User: What surface does my 92-residue minibinder cover on its target, the RES domain-containing protein from Steroidobacter denitrificans?

Target: MLGPPPENFSSLKLDTVSIKPEDCVRVTRSPATEPYFGKTGGNRFDDPLRAFGVCYAGDHLTVAFAETILHDALPASGGFTVAESKLADRHVTNFHGSPLVLVDLTGASLKRLGGTNEISSEHPYATTQQWARAVYEHPQKVDGIYYVSRHMNTRFAYALFDGSMTKISAGVPATLMAHRDYADVLKVFNVQVL

Starting binder: SIEEFVEELEEETEEDREEIEEELEEAESEEELKKLKKKLVKMTFKIMEKKDEVKWEEKKKNGGYSKKLDKIFDEILDELYKLFKKIEKLLN

Predicted structure:
């Protein structure tokens, strides 16, 4: 079971990954508000005291699609059925700006900090949110968290802290159904649109 | 029952929050304010742990999570958030 970050976390050196903002892929209903740093407190790396906001993105449309459209979906016969109405008002956006420096909460880097792959699991959020606050407050002042996508565990997701808003802006959004990777994503997950 | 557990937790949290508010009125230094903030953060994550436990038990027993219990936790966390903002304002 994943424990809280160690008490000396602030004195540990964090391994980091530099990512291009253009590599962030986000599916959104409100492209004009992007990048959106939510403060609901209900997501894996949110803060329950709302000290910071978080913008979540994937490393590819497959991740962003799985994390939004398929998040709570149950497959049938090795695929999914999705109503067109769930897709029609969605947009895909990327970011541009300065490189983002994210703490590496994967692999050996995570293990050396005392973490496990449960940082990416469904539960418990109380523990993952303690990790997020510890990272946010860490003296290295990173832009966010690099972690394994729960819904596409061969790919990565990014949790961007609102301190990074000075480094990035949203690109021109595309409608999800018109996006160049849309057809491939439907094929990857065996999705039937009704 | 799960509802009795949450009700007792709500009462205990209110008492603990009031204790922090009393200590905040007596705090005279930045260091004392930072200690209170840390205490509040610890308390908040204990509540989050209890919320996770309740959510899991509800799923096991009833197949889903109660909107009534979710609202009670939201109210608890909202009061803690208000106290956190008060401490942050004094630290500015």
């Amino acid at each position: 079971m994943l424990g809280p970050p160690p008490e000396n976390f602030s004195s540990l050196k964090l391994d980091t990954v530099s990512i291009k903002p253009e590599d962030c892929v986000r599916v959104t209903r409100s492209p004009a508000t992007e990048p959106y740093f939510g403060k609901t407190g209900g997501n894996r790396f949110d803060d329950p005291l709302r000290a910071f906001g978080v913008c979540y993105a994937g490393d590819h449309l497959t991740v962003a699609f799985a994390e939004t459209i398929l998040h709570d979906a149950l497959p049938a016969s090795g695929g999914f059925t999705v109503a067109e109405s769930k897709l029609a008002d969605r947009h895909v956006t990327n970011f541009h700006g300065s490189p983002l420096v994210l703490v590496d909460l994967t692999g050996a880097s995570l293990k050396r900090l005392g973490g496990t792959n449960e940082i990416s699991s469904e539960h418990p959020y109380a523990t993952t949110q303690q990790w997020a606050r510890a990272v946010y407050e860490h003296p290295q002042k990173v832009d966010g968290i690099y972690y394994v996508s729960r819904h596409m565990n061969t790919r990565f997701a990014y949790a961007l802290f609102d301190g990074s808003m000075t480094k990035i802006s949203a690109g021109v959004p595309a409608t999800l159904m018109a996006h160049r990777d849309y057809a491939d994503v439907l094929k990857v997950f065996n999705v039937q649109v009704l | 029952s799960i509802e009795e557990f949450v009700e007792e937790l709500e009462e205990e949290t209110e008492e603990d929050r009031e204790e922090i508010e009393e200590e905040l009125e007596e705090a005279e230094s930045e260091e004392e304010l930072k200690k209170l903030k840390k205490k509040l953060v610890k308390m908040t994550f204990k509540i989050m742990e209890k919320k996770d436990e309740v959510k899991w038990e509800e799923k096991k027993k009833n197949g889903g999570y109660s909107k009534k219990l979710d609202k009670i936790f939201d109210e608890i966390l909202d009061e803690l958030y208000k106290l956190f903002k008060k401490i942050e304002k004094l630290l500015n």

Model: It covers a target loop bearing Pro48, Leu49, Arg50 and Ala51, and a stretch from Glu122 to Arg133 that runs from a loop into a helix. The binder's second helix spans both parts, while its third lies against the Pro48 loop. All structures and binding effects here are computed, not measured.

User: Binder Phe45, in the second helix, rests against target Pro48, Gln129, Gln130 and Arg133. Would you expect Phe45 to Tyr to help engagement?

Model: No, it is predicted to hinder engagement. Tyr keeps Pro48 and Gln130 and hydrogen-bonds to Arg133, but loses Gln129, and binder Trp56 leaves target His123. The added hydroxyl may disturb the ring's fit.

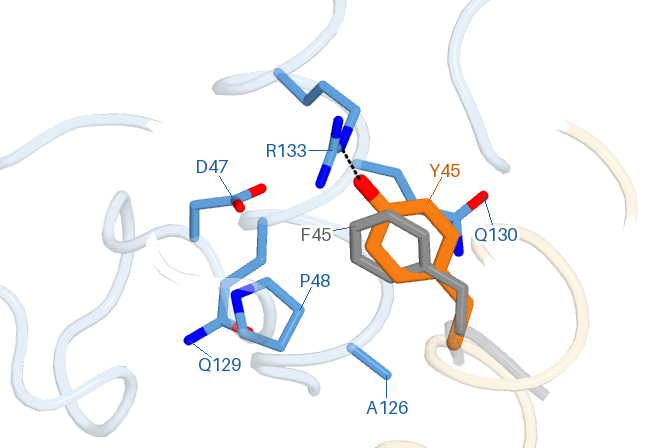
Phe45 to Tyr, with the old side chain gray, the new one orange, and target residues, including Pro48, Gln130 and Arg133, blue. These views use one predicted model apiece and draw its polar contacts as dashes; a bond that most other predictions lack is treated as absent in the text.

User: Binder Phe84, in the third helix, contacts target Leu49 and Ala51. Could Phe84 to Val give a tighter hold?

Model: No, the predicted hold is much looser. This variant cannot be placed reliably on the target, so its contacts are unknown. Val is probably too short to replace the ring.

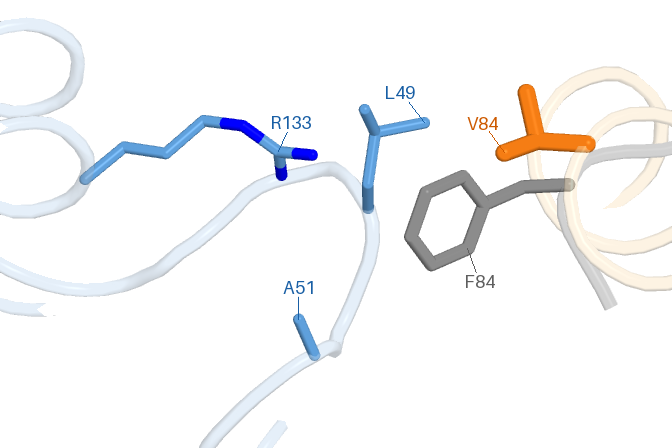
Phe84 to Val, beside target Leu49, Ala51 and Arg133.

User: Binder Trp56, in the second helix, leans on target His123. Does binding survive Trp56 to Lys intact?

Model: Yes, predicted binding is essentially intact. Lys finds no lasting partner, and binder Lys59 loses its salt bridge to target Glu122, suggesting that neither lost contact matters much. The swap is not kept.

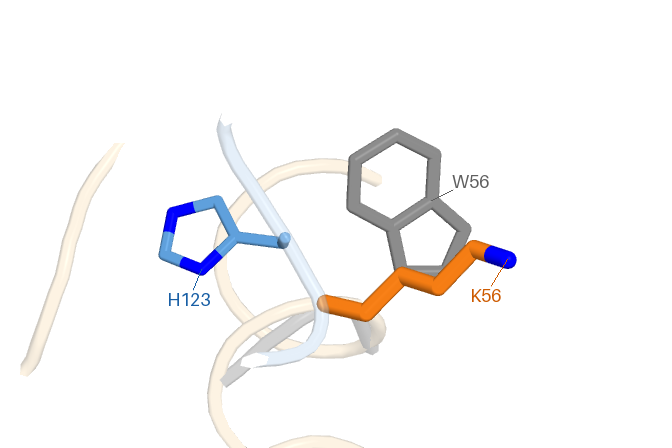
Trp56 to Lys, near target His123.

User: Neighbouring binder Lys55 also touches target His123. Say whether Lys55 to Asn raises binding.

Model: It doesn't; computed binding is flat. Asn makes no persistent contact, again suggesting that this edge contributes little. The starting design remains the best design so far.

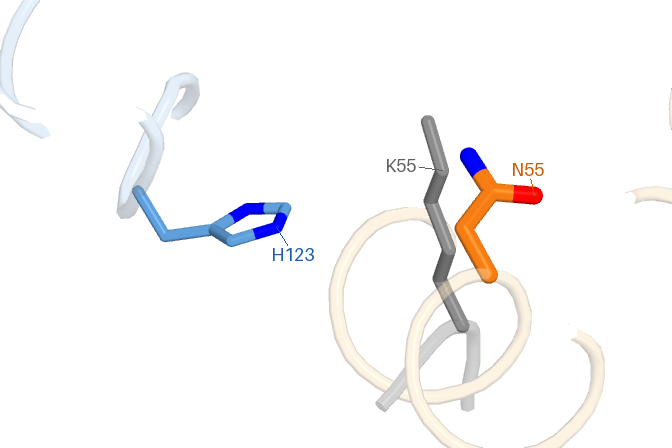
Lys55 to Asn, near target His123.

User: Binder Tyr81, in the third helix, lies against target Leu49 and Arg50. Would you expect Tyr81 to Glu to loosen the hold?

Model: No, it tightens the predicted hold. Glu gives up Leu49 but stays against Arg50 and forms a salt bridge with it. Pairing with that positive charge seems worth more than the ring's packing. This variant becomes the best design so far.

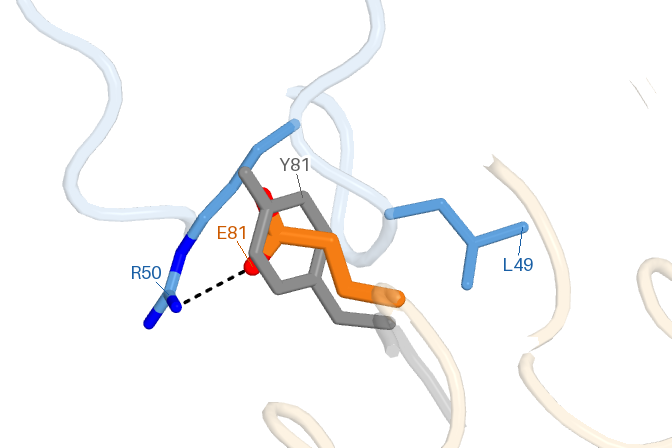
Tyr81 to Glu, beside target Leu49 and Arg50.

User: I need something at least as good as that. Binder Ile76, in the third helix, has no stable target contact. Does Ile76 to Val clear the bar?

Model: Yes, it roughly matches it in predicted binding. Val makes no stable contact either, so the lost carbon probably matters little to the interface. Ile76 stays.

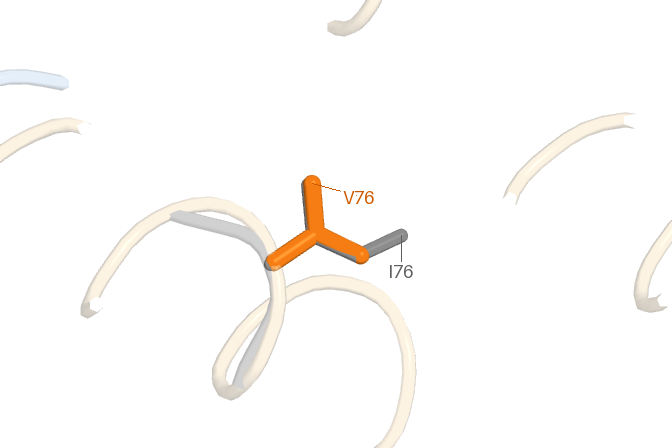
Ile76 to Val, with no target residue close enough to show.

User: Binder Phe45 now touches target Pro48, Gln129 and Gln130. Would you expect Phe45 to Trp to help engagement?

Model: No, it is expected to hinder engagement. Trp retains those partners and adds target Arg133, so the contacts alone don't explain the loss. The larger ring may fit less comfortably.

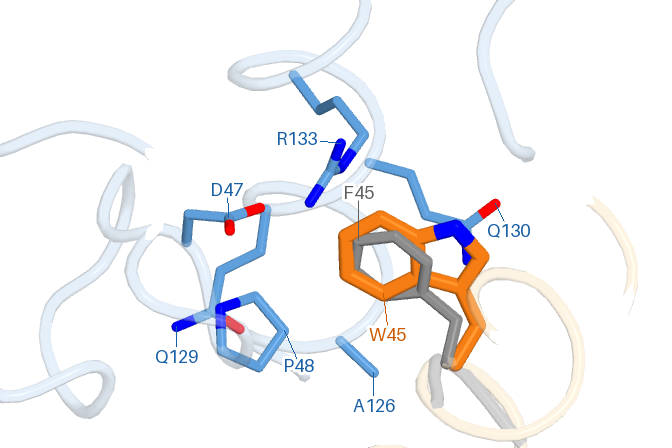
Phe45 to Trp, among target Pro48, Gln129, Gln130 and Arg133.

User: Binder Leu77, in the third helix, only grazes target Pro48. Could Leu77 to Trp give a tighter hold?

Model: No, the modelled hold is far looser. Trp presses on Pro48 and hydrogen-bonds to its backbone, which looks favorable. One possible explanation is that its bulk crowds the interface or the binder's own helices.

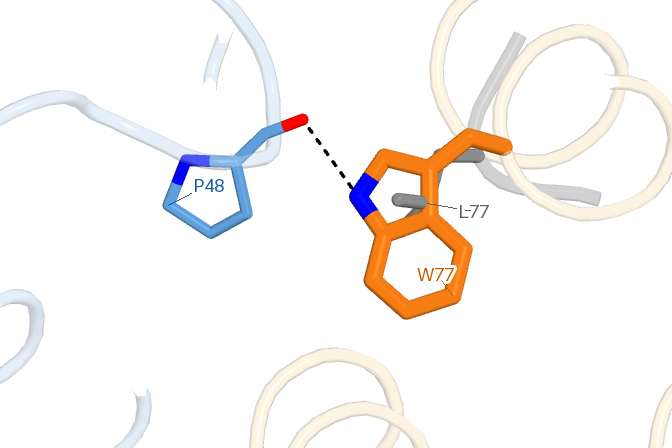
Leu77 to Trp, beside target Pro48.

User: Binder Thr44, in the second helix, sits against target Pro48 and Leu49. Does binding survive Thr44 to Phe intact?

Model: No, predicted binding weakens. Phe keeps both partners, binder Val41 and Glu81 reach target Leu49, and binder Glu49 hydrogen-bonds to target Gln130. However, binder Asp52 loses its hydrogen bonds to the backbone of target Tyr125 and Ala126, and binder Asp78 loses its salt bridge to target Arg50. The ring probably shifts the binder off these polar anchors.

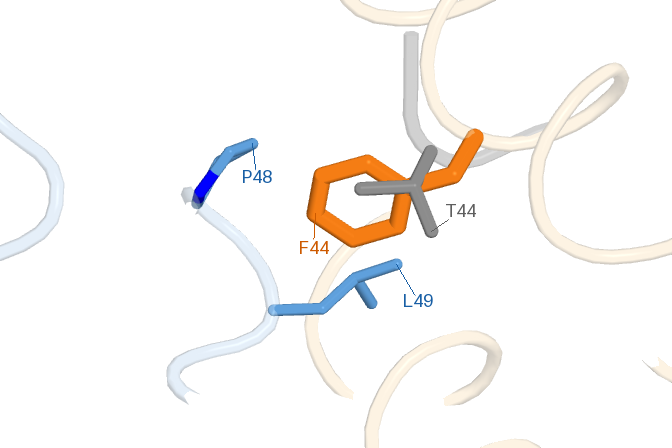
Thr44 to Phe, beside target Pro48 and Leu49.

User: Back to binder Phe45, against target Pro48, Gln129 and Gln130. Say whether Phe45 to Arg raises binding.

Model: It doesn't; predicted binding is about level. The binder docks differently, though, with Arg touching target Thr33 and hydrogen-bonding to its backbone. The tie therefore doesn't show that Arg suits the original site, and Phe45 stays.

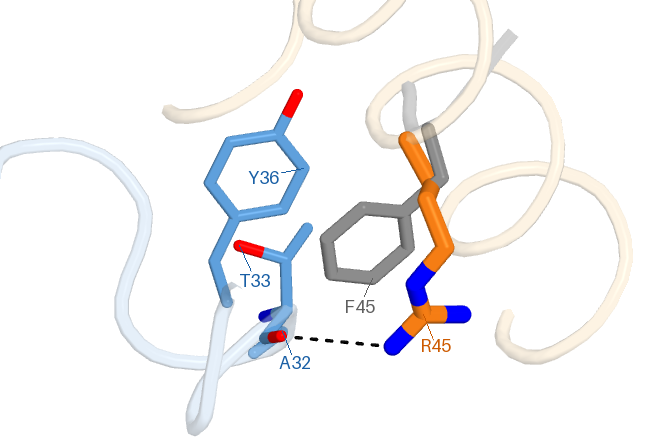
Phe45 to Arg, with the old binder overlaid on the new pose, near target Ala32, Thr33 and Tyr36.

User: Would you expect Phe45 to Leu, replacing that same ring against target Pro48, Gln129 and Gln130, to loosen the hold?

Model: Yes, it is predicted to loosen greatly, and no dependable bound arrangement emerges. Taken with Tyr and Trp, this suggests that the original site favors a flat ring of just Phe's size.

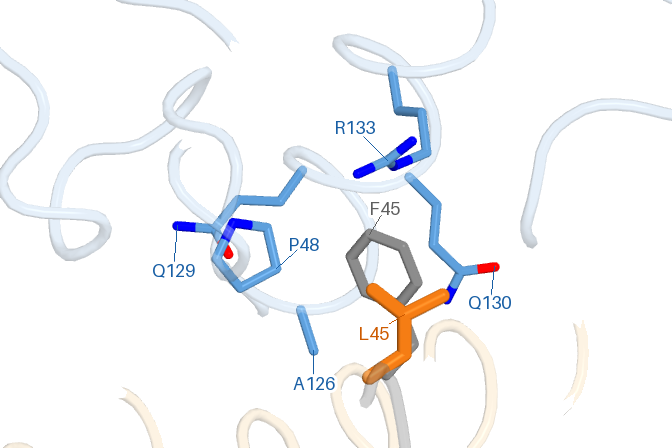
Phe45 to Leu, among target Pro48, Gln129, Gln130 and Arg133.

User: Thr44 to Ile changes the binder's contact with target Pro48 and Leu49. Does this variant at least equal the best design so far?

Model: No, its predicted binding falls far short. Its placement is too uncertain for contacts to explain why. Since Ile and Phe are both larger than Thr and lack its hydroxyl, either size or polarity could matter.

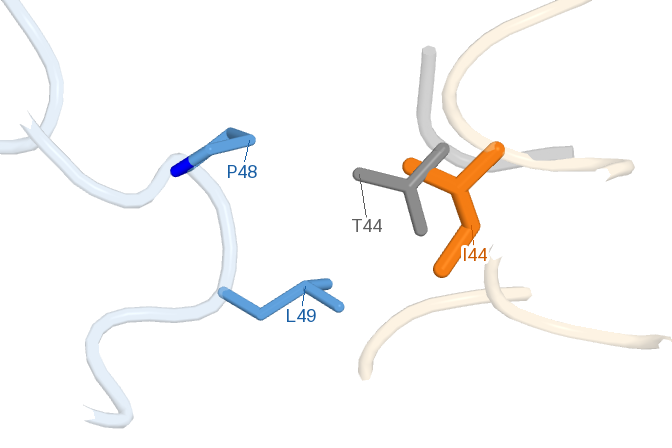
Thr44 to Ile, beside target Pro48 and Leu49.

User: Binder Glu49, in the second helix, meets target Ala126. Would you expect Glu49 to Thr to help engagement?

Model: No, modelled engagement seems unaffected. The shorter Thr only brushes Ala126, so that contact is probably a minor one. Glu49 stays.

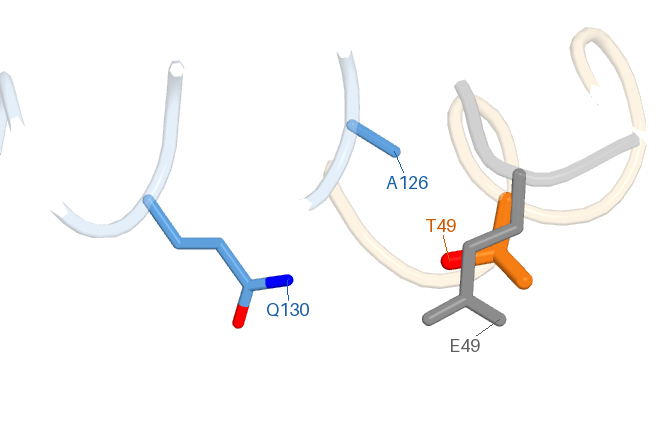
Glu49 to Thr, near target Ala126 and Gln130.

User: Binder Phe84 still rests on target Leu49 and Ala51. Could Phe84 to Tyr give a tighter hold?

Model: Yes, a tighter hold is predicted. Tyr preserves both contacts and also touches target Arg133, forming a hydrogen bond. The hydroxyl likely adds a polar link without sacrificing the ring's packing. Tyr84 joins Glu81 in the best design so far.

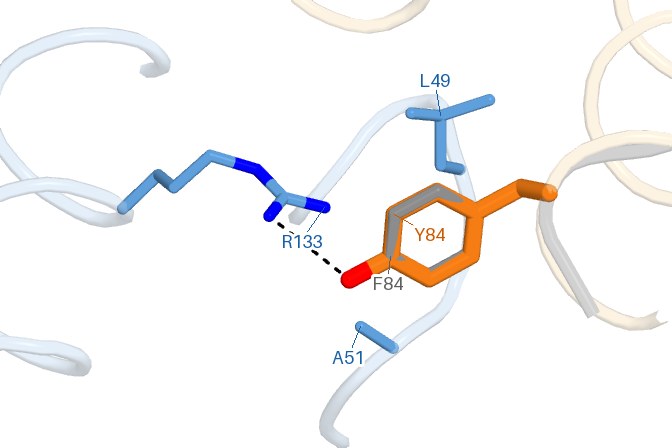
Phe84 to Tyr, beside target Leu49, Ala51 and Arg133.

User: Binder Glu81 lies against target Arg50 and forms a salt bridge with it. Does binding survive Glu81 to Asp intact?

Model: No, computed binding weakens. Asp keeps both the packing and the salt bridge, so the contacts don't account for the drop. Its shorter reach may give poorer geometry. Glu81 stays.

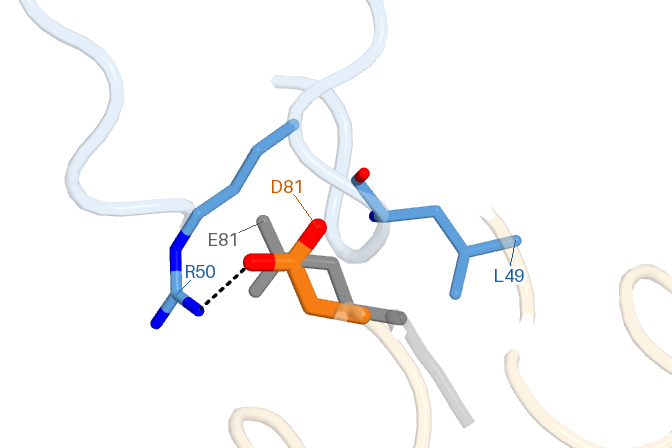
Glu81 to Asp, beside target Leu49 and Arg50.

User: Which design comes out best overall?

Model: The one carrying Tyr81 to Glu and Phe84 to Tyr. It is predicted to bind better than the start, with a confidently modelled interface.

Final binder: SIEEFVEELEEETEEDREEIEEELEEAESEEELKKLKKKLVKMTFKIMEKKDEVKWEEKKKNGGYSKKLDKIFDEILDELEKLYKKIEKLLN

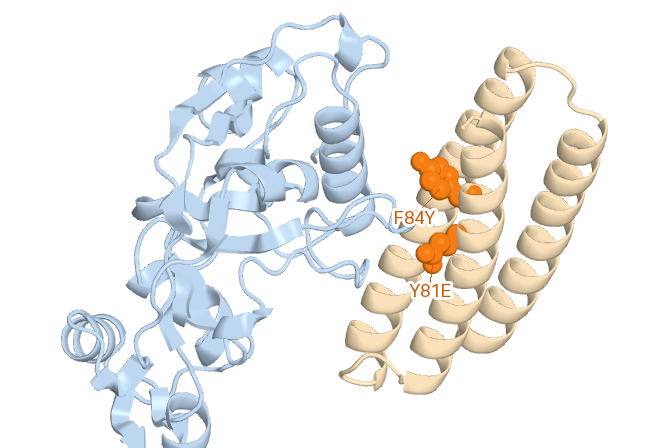
The final complex, with the target pale blue, the binder pale orange, and the changed side chains, binder Glu81 and Tyr84, as orange spheres.

User: What does this target want from a binder?

Model: On the binder's second helix, the predictions favor a small Thr44 against target Pro48 and Leu49, and Phe45 against target Pro48, Gln129, Gln130 and Arg133. On the third, they favor acidic Glu81 reaching target Arg50, and Tyr84 covering target Leu49 and Ala51 while hydrogen-bonding to Arg133.

The modelled interface also includes nonpolar packing by binder Val41 and Met48, binder Asp52 bonding to the target backbone, and binder Asp78 pairing with target Arg50, although no variant changes these. Binder positions 49, 55, 56 and 76 tolerate the swaps tried.

The predictions argue against extra bulk at binder positions 44 and 77, against Tyr, Trp or Leu at 45, and against shortening 81 to Asp or 84 to Val. They favor matching shape and charge, since a side chain can gain contacts and still lower predicted binding.